# Mutating a nanobody against a Sulfitobacter Hpt domain

The nanobody covered a mostly helical surface of an Hpt domain-containing protein from an uncultured Sulfitobacter species. There, a short loop and the surrounding helices presented hydrophobic side chains alongside charged ones.

Target sequence: MKEPLEAAPEQSAVKAFSRMAPATVAEMLTIFPEEKLVDLVRKYVTDTSERLAKITEAGAAHDAKTIGEQAHSIKGSSLVLGFTDMAELARALEHRAREGQPCDDIISQIRSELADLVTCL

Starting nanobody: QVQLVESGGGLVQAGGSLRLSCAASGYTDGLIFMGWYRQAPGKERELVAGIIWGLDSEYYADSVKGRFTISRDNAKNTVYLQMNSLKPEDTAVYYCAAFNRFGRGKLYWGQGTQVTVSS

Computed backbone of the complex, before any changes:
């Protein structure tokens, strides 16, 4: 049985927030106009992409300290904006880097999560 | 409860500069935002500039980009708004605002400080 067709999202702004925790979206819209919150999400994507590039280079250089530092920063910004799936992945990456454990799978999951978020913008 | 103390407003000629400051006190462990809104006569209050804790960027309204700079003293919960190249249309009451994630779900507001830019 097919489900009823859901109403289309009203604006691209609603789609941009779709991967944020709803409580955090409510908080941010208390602070920012909707359009400006979209700009903040775009900046988050740009900054996270730059950190992921540094993580990739650090992996090739076997530089676990840099991986851990970049993961820590992604976790922080993700928690602030309510990107809880990204925050959990970043937390796991930070932990594995500190313990000297393999990181490639988590790095790939972070890359995939970021790519999904880009499609919402 | 968060309390906000603003200072630095005043009267200045067009082209001049002012620096506003705002210090937060009280329960600040959940503080995630401090910034400045302004309200001109007959207009709605608008966000001018802001900082979200944990992000590496400052936010500015388009009308003030390149002229205003927000900054933060990390050792204190204090933000500053450096306002350069002031124009008569910048005339407004400027309000410091803060958001505490563990607070009441609303912005905390300062009392406001008048900025008047004469031509």
């Amino acid at each position: 049985m097919k489900e009823p067709l859901e109403a289309a999202p009203e604006q691209s702004a609603v789609k941009a927030f779709s991967r944020m925790a709803p409580a955090t979206v409510a908080e941010m819209l208390t602070i920012f106009p909707e359009e400006k919150l979209v700009d903040l999400v775009r900046k988050y994507v740009t900054d996270t992409s730059e950190r992921l590039a540094k993580i990739t280079e650090a992996g090739a250089a076997h530089d676990a300290k840099t991986i851990g530092e970049q993961a820590h920063s992604i976790k922080g910004s993700s928690l602030v904006l309510g990107f809880t799936d990204m925050a959990e992945l970043a937390r796991a990456l930070e932990h594995r880097a500190r313990e000297g454990q393999p990181c490639d799978d988590i790095i790939s999951q972070i890359r995939s999560e970021l790519a999904d978020l880009v499609t919402c913008l | 409860q968060v309390q906000l103390v603003e200072s630095g407003g005043g009267l200045v000629q067009a082209g001049g500069s002012l620096r506003l400051s705002c210090a937060a006190s009280g329960y600040t462990d959940g503080l995630i935002f401090m910034g400045w809104y302004r309200q001109a006569p007959g207009k709605e209050r608008e966000l001018v500039a802001g900082i979200i804790w944990g992000l590496d960027s400052e936010y500015y309204a388009d009308s003030v980009k390149g002229r205003f700079t927000i900054s933060r003293d990390n050792a204190k919960n204090t933000v500053y708004l450096q306002m350069n190249s002031l124009k008569p249309e910048d005339t407004a009451v400027y309000y410091c605002a803060a958001f505490n994630r563990f607070g009441r779900g609303k912005l905390y507001w300062g009392q406001g400080t008048q900025v008047t830019v004469s031509s």

All structures and outcomes here were computed, not measured. Residues are numbered sequentially along each chain, without an antibody numbering scheme. Each mutant was built from the working design, the best nanobody up to that point, and compared with it.

## 1. I52L and R101Q

I52L with R101Q was a probable large impairment, yielding no reliable pose. In CDR2, I52 had rested against target M28 and F32. In CDR3, R101 had formed a salt bridge with target E27 and a hydrogen bond to the target's V80 backbone. Neutral glutamine could not have preserved that charge pairing.

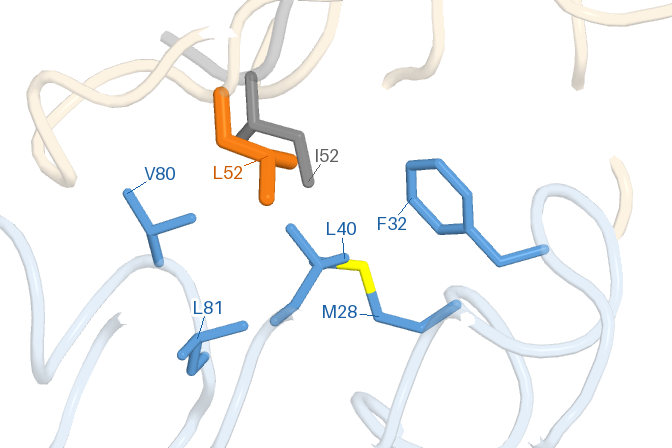
I52L near target M28, F32 and L40, with the old side chain gray, the new one orange and target residues blue. Only one of the repeated predictions is pictured each time, with dashes for its possible hydrogen bonds; the description keeps to bonds found in a majority of the models.

## 2. I52K and F99H

With I52K and F99H in place, predicted engagement was much worse, and the pose was uncertain. F99, in CDR3, had lain against target E27, T30 and I31. Both mutations put polar groups where hydrophobic ones had packed, a plausible cost.

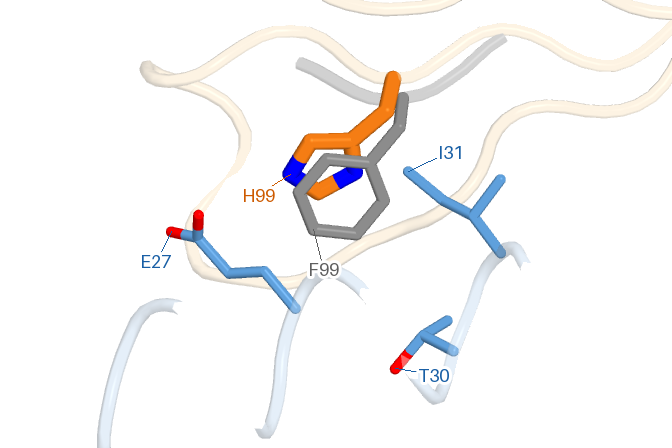
F99H laid onto the earlier pose, beside target E27, T30 and I31.

## 3. I32F, L55G and S57G

I32F, L55G and S57G severely undermined the modelled interaction, leaving no trustworthy pose. The nanobody's I32 and S57 had only grazed the target, but L55 had nestled against target L40, S77 and L81. Glycine would have left that patch uncovered and may have loosened CDR2.

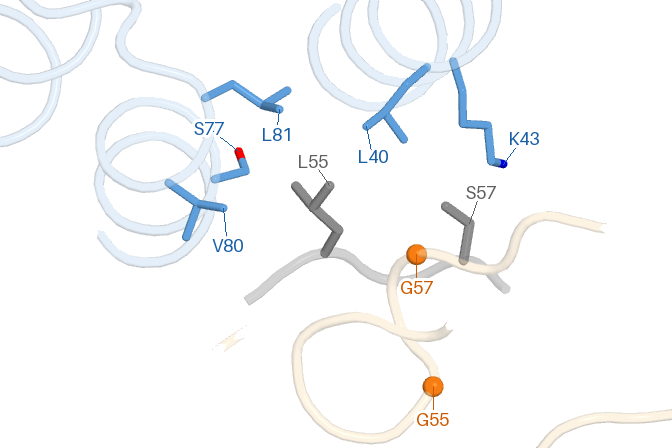
L55G and S57G laid onto the earlier pose, near target L40, K43, S77 and L81.

## 4. D56G, S57Y and F99Q

The predicted effect of D56G, S57Y and F99Q was sharply reduced engagement. Y57 packed against target L40, K43, Y44 and D47 and added hydrogen bonds. However, G56 gave up a salt bridge to target R51, Q99 kept only target I31, and R101 lost its hold on target E27 and V80. The losses apparently outweighed the new contacts.

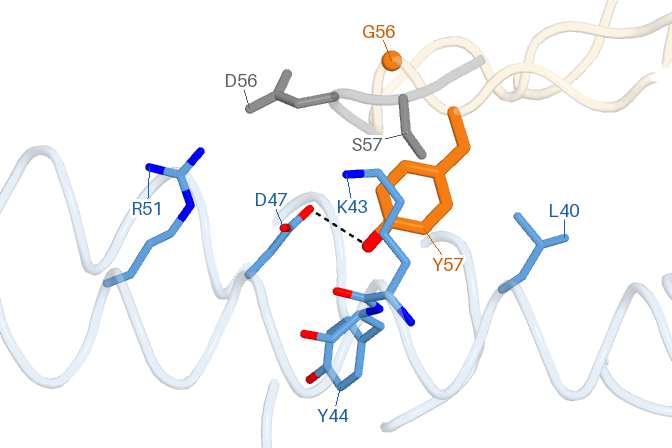
S57Y and D56G with target L40, K43, Y44, D47 and R51.

## 5. L55V and R101S

After L55V and R101S, predicted binding dropped steeply and no dependable pose emerged. Both side chains were shorter: valine offered less reach toward target L40 and L81, while serine had neither the length nor the charge to pair with target E27.

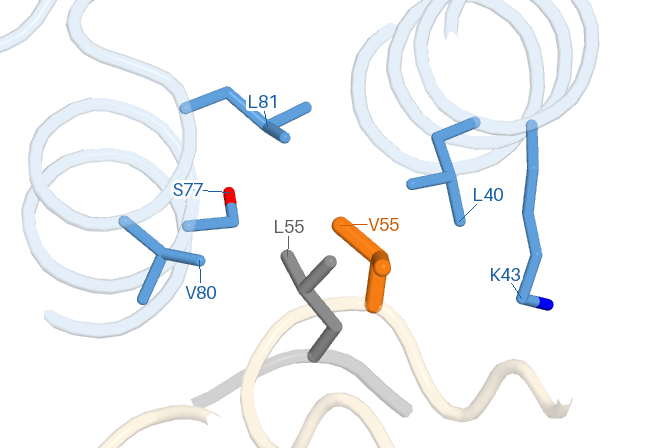
L55V among target L40, S77, V80 and L81.

## 6. G54D, L55M and Y59W

The G54D, L55M and Y59W mutant was the weaker predicted binder. M55 traded target S77 for Y44, W59 kept tyrosine's contacts with target F32 and K36, and F99 slipped off target T30. D54 pressed against target G76 and V80, where a carboxylate may have been poorly accommodated.

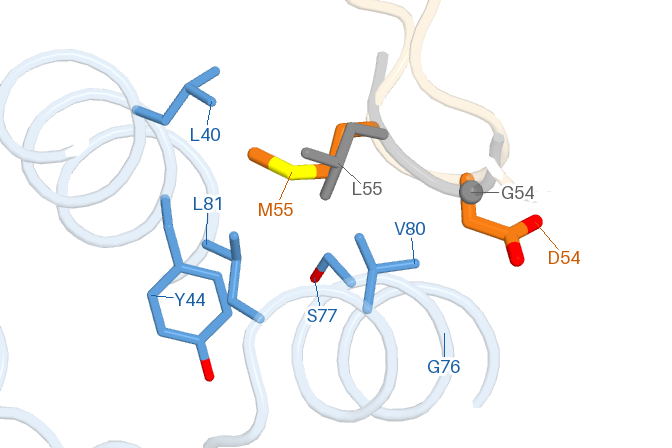
L55M and G54D with target L40, Y44, G76, V80 and L81.

## 7. F33Y and L55P

F33Y with L55P was a probable impairment. Y33, in CDR1, still met target I31 and F32, but brought a hydroxyl to a nonpolar site. P55 exchanged target L40 for V80, and D56 lost its salt bridge. Either the hydroxyl or proline's backbone restriction could have contributed.

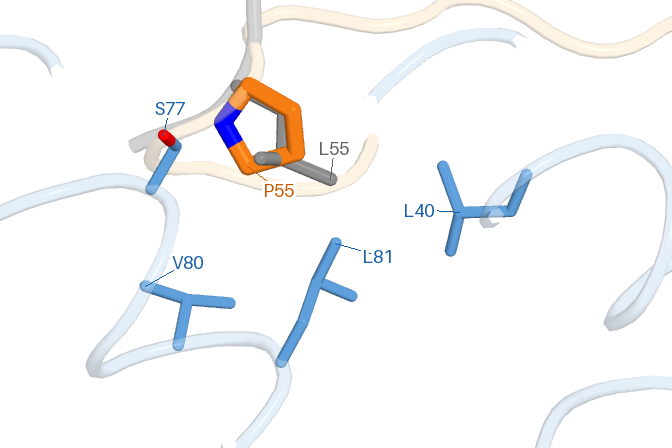
L55P near target L40, S77, V80 and L81.

## 8. L55M, F102G and L107F

With L55M, F102G and L107F, predicted engagement was about unchanged, and the working design was retained. Flexible, hydrophobic M55 kept leucine's partners and added target Y44 and V80. F107 reached target I31 as well as T30, while position 102 stayed clear of the target. Losing the D56 salt bridge and F99's contact with target T30 may have offset the extra packing.

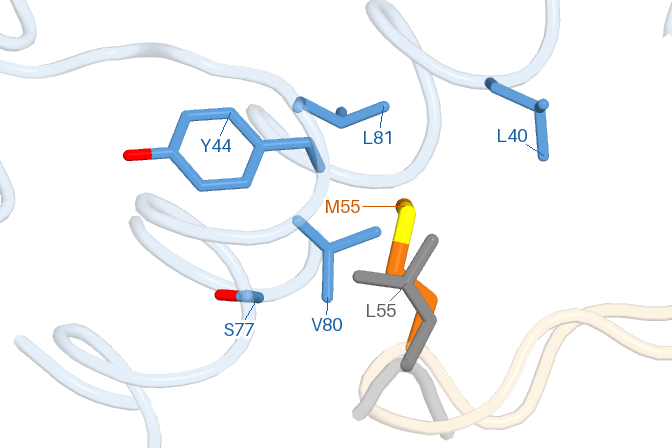
L55M with target L40, Y44, S77, V80 and L81.

## 9. F99Y, R101F and L107G

F99Y, R101F and L107G badly undermined the predicted interaction, and the nanobody could not be placed reliably. Together they altered the CDR3 face that had covered target E27, T30 and I31, adding a hydroxyl, removing a positive charge and deleting a packing side chain.

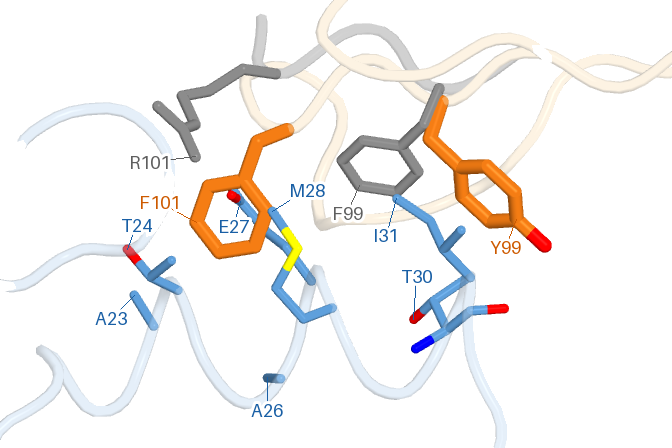
R101F and F99Y laid onto the earlier pose, near target E27, M28, T30 and I31.

## 10. I32F, L55I and S57P

Modelled engagement was reduced by I32F, L55I and S57P. The nanobody's new F32 packed against target M28, I31 and V80, and P57 against target K43. I55, however, shifted from target L40 and S77 toward V80, and the D56 salt bridge disappeared. Isoleucine branches closer to the backbone than leucine, which may have suited this patch less.

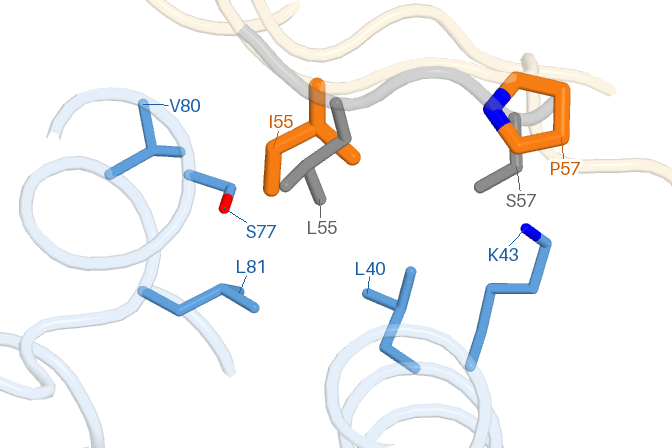
L55I and S57P with target L40, K43, S77, V80 and L81.

## 11. F33L, I52Q and G54I

With F33L, I52Q and G54I, binding fell sharply in the model, which settled on no credible pose. Target F32 had been flanked by the nanobody's F33 and I52, so a lost ring and a new amide probably weakened that hydrophobic cluster. I54 may also have crowded target V80.

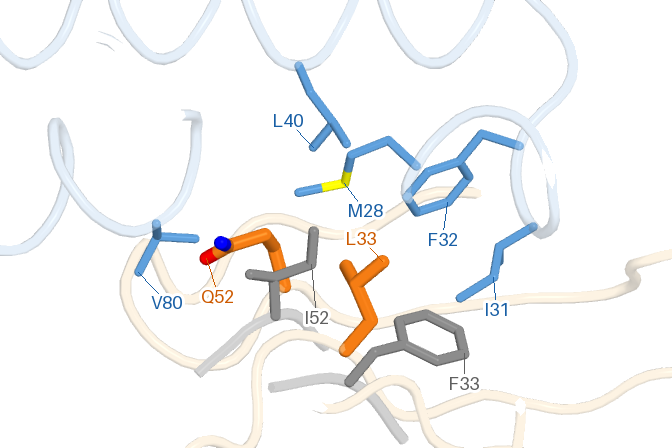
I52Q and F33L around target M28, I31 and F32.

## 12. F33Y, D56E and R101T

The F33Y, D56E and R101T mutant was a far weaker predicted binder, without a well-defined pose. E56 conserved the charge that had paired with target R51, whereas T101 removed the one facing target E27. That loss was a likely cause, although the hydroxyl on Y33 could have added to it.

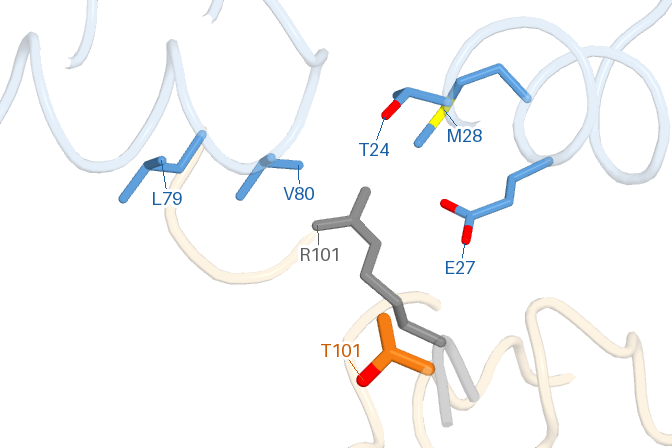
R101T laid onto the earlier pose, near target E27, L79 and V80.

## 13. I52V, S57A and Y59L

I52V, S57A and Y59L were a probable improvement and became part of the working design. V52 and L59 both kept target F32 and reached L40, leaving target M28 and K36 respectively. A57 settled against target K43. Compact hydrophobic side chains seemed to suit this region, though no mutation could be credited alone. The gain came despite losing the D56 salt bridge, suggesting that it was dispensable.

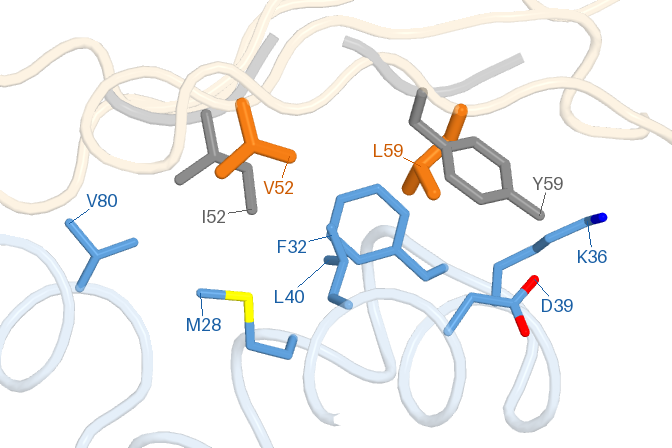
I52V and Y59L with target M28, F32, K36 and L40.

## 14. E58T and F102A

With E58T and F102A in place, predicted engagement was better, and both were carried forward. Neither position, one in CDR2 and one in CDR3, touched the target consistently before or after, so the contacts did not explain the gain.

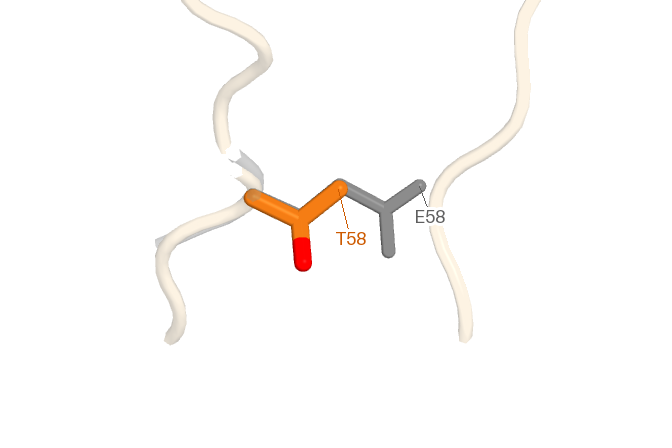
E58T, with no target residue close enough to draw.

## 15. F33Q, L55D and D56Y

F33Q, L55D and D56Y greatly undermined the computed interaction and left the pose unresolved. Q33 put an amide where a ring had met target I31 and F32, and D55 put a charge where leucine had met target S77, V80 and L81. Burying either would probably have been costly. D56's hydrogen bond to target K43 had used its backbone, so tyrosine need not have broken it.

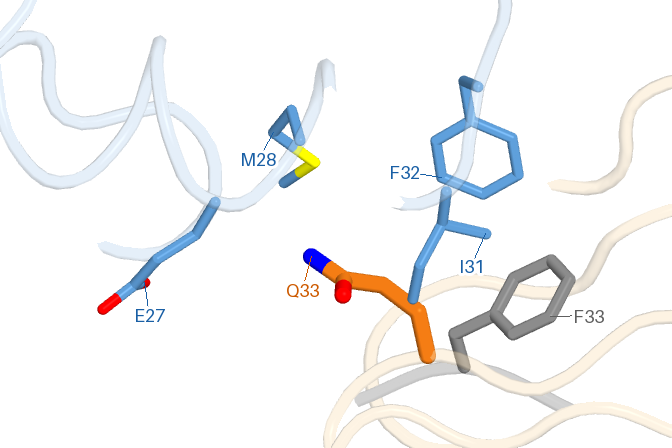
F33Q beside target M28, I31 and F32.

## 16. F33W and R101M

The computed effect of F33W and R101M was much lower engagement. W33 retained target I31 and F32, although V52 lost target F32. M101 merely brushed target T24 and E27, forfeiting the salt bridge and the hydrogen bonds to the target's L79 and V80 backbone. A long side chain apparently could not replace arginine's charged, hydrogen-bonding tip.

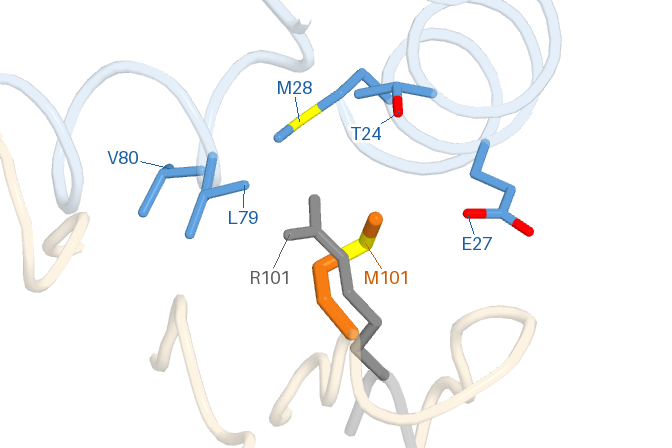
R101M near target T24, E27, L79 and V80.

## 17. W53P, G103E and R104G

After W53P, G103E and R104G, predicted binding rose, and this mutant became the working design. W53 had only skimmed target V80, and none of the new residues made lasting target contact. Elsewhere, I32 gained target V80 and L55 regained target L40, so the mutations may have acted by reshaping CDR2 and CDR3.

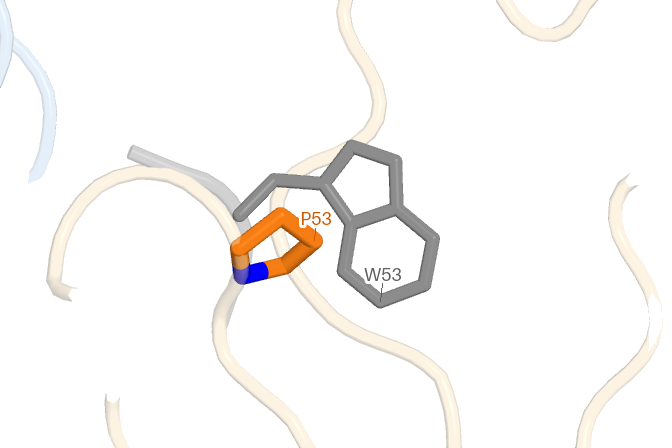
W53P, with no target residue close enough to draw.

## 18. G54D and F99V

The G54D and F99V mutant was the weaker predicted binder. D54 again lay against target V80, while the smaller V99 kept target I31 but lost E27. R101's salt bridge also vanished, as did the packing of I32 on target V80 and V52 on target L40. The ring of F99 may have helped hold E27 and R101 together.

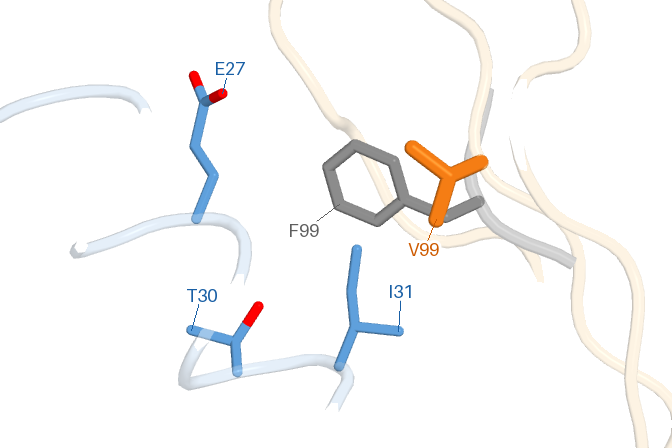
F99V beside target E27, T30 and I31.

## What this target wants from a binder

The best design was mutant 17, predicted to bind far better than the start and modelled with a confident interface. It carried I52V, W53P, S57A, E58T, Y59L, F102A, G103E and R104G.

Final nanobody: QVQLVESGGGLVQAGGSLRLSCAASGYTDGLIFMGWYRQAPGKERELVAGIVPGLDATLYADSVKGRFTISRDNAKNTVYLQMNSLKPEDTAVYYCAAFNRAEGGKLYWGQGTQVTVSS

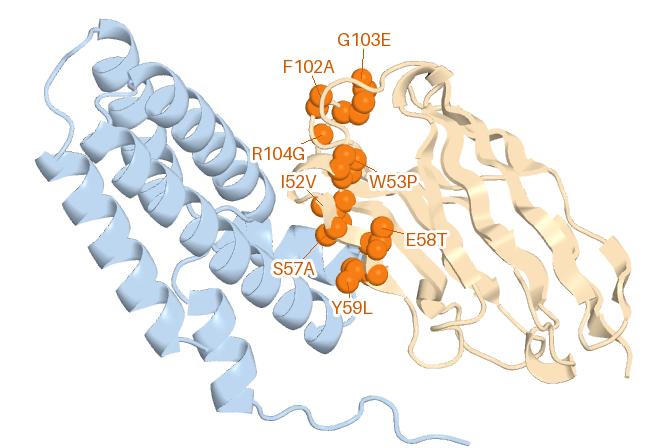
The final complex, with the target pale blue, the nanobody pale orange and side chains differing from the start as orange spheres.

The predictions favored hydrophobic coverage of target I31, F32, L40, V80 and L81. Phenylalanines at nanobody positions 33 and 99 flanked target I31, while compact V52 and L59 shared target F32 and L40, and small A57 met target K43. Position 55 suited leucine, with methionine tolerated in one combination.

The main polar anchor appeared to be R101, pairing with target E27 and the target's L79 and V80 backbone. Every mutant that replaced it fared far worse. Framework residues added support, with Y37 hydrogen-bonding to the target's I31 backbone and D62 pairing with target K36.

The predictions argued against replacing F33, F99 or R101, putting polar residues at 52 or 55, or enlarging G54, although these mutations were only tested in combinations. Extra contacts rarely compensated for disturbing this core, whereas changes to loop residues with little or no target contact were worth exploring.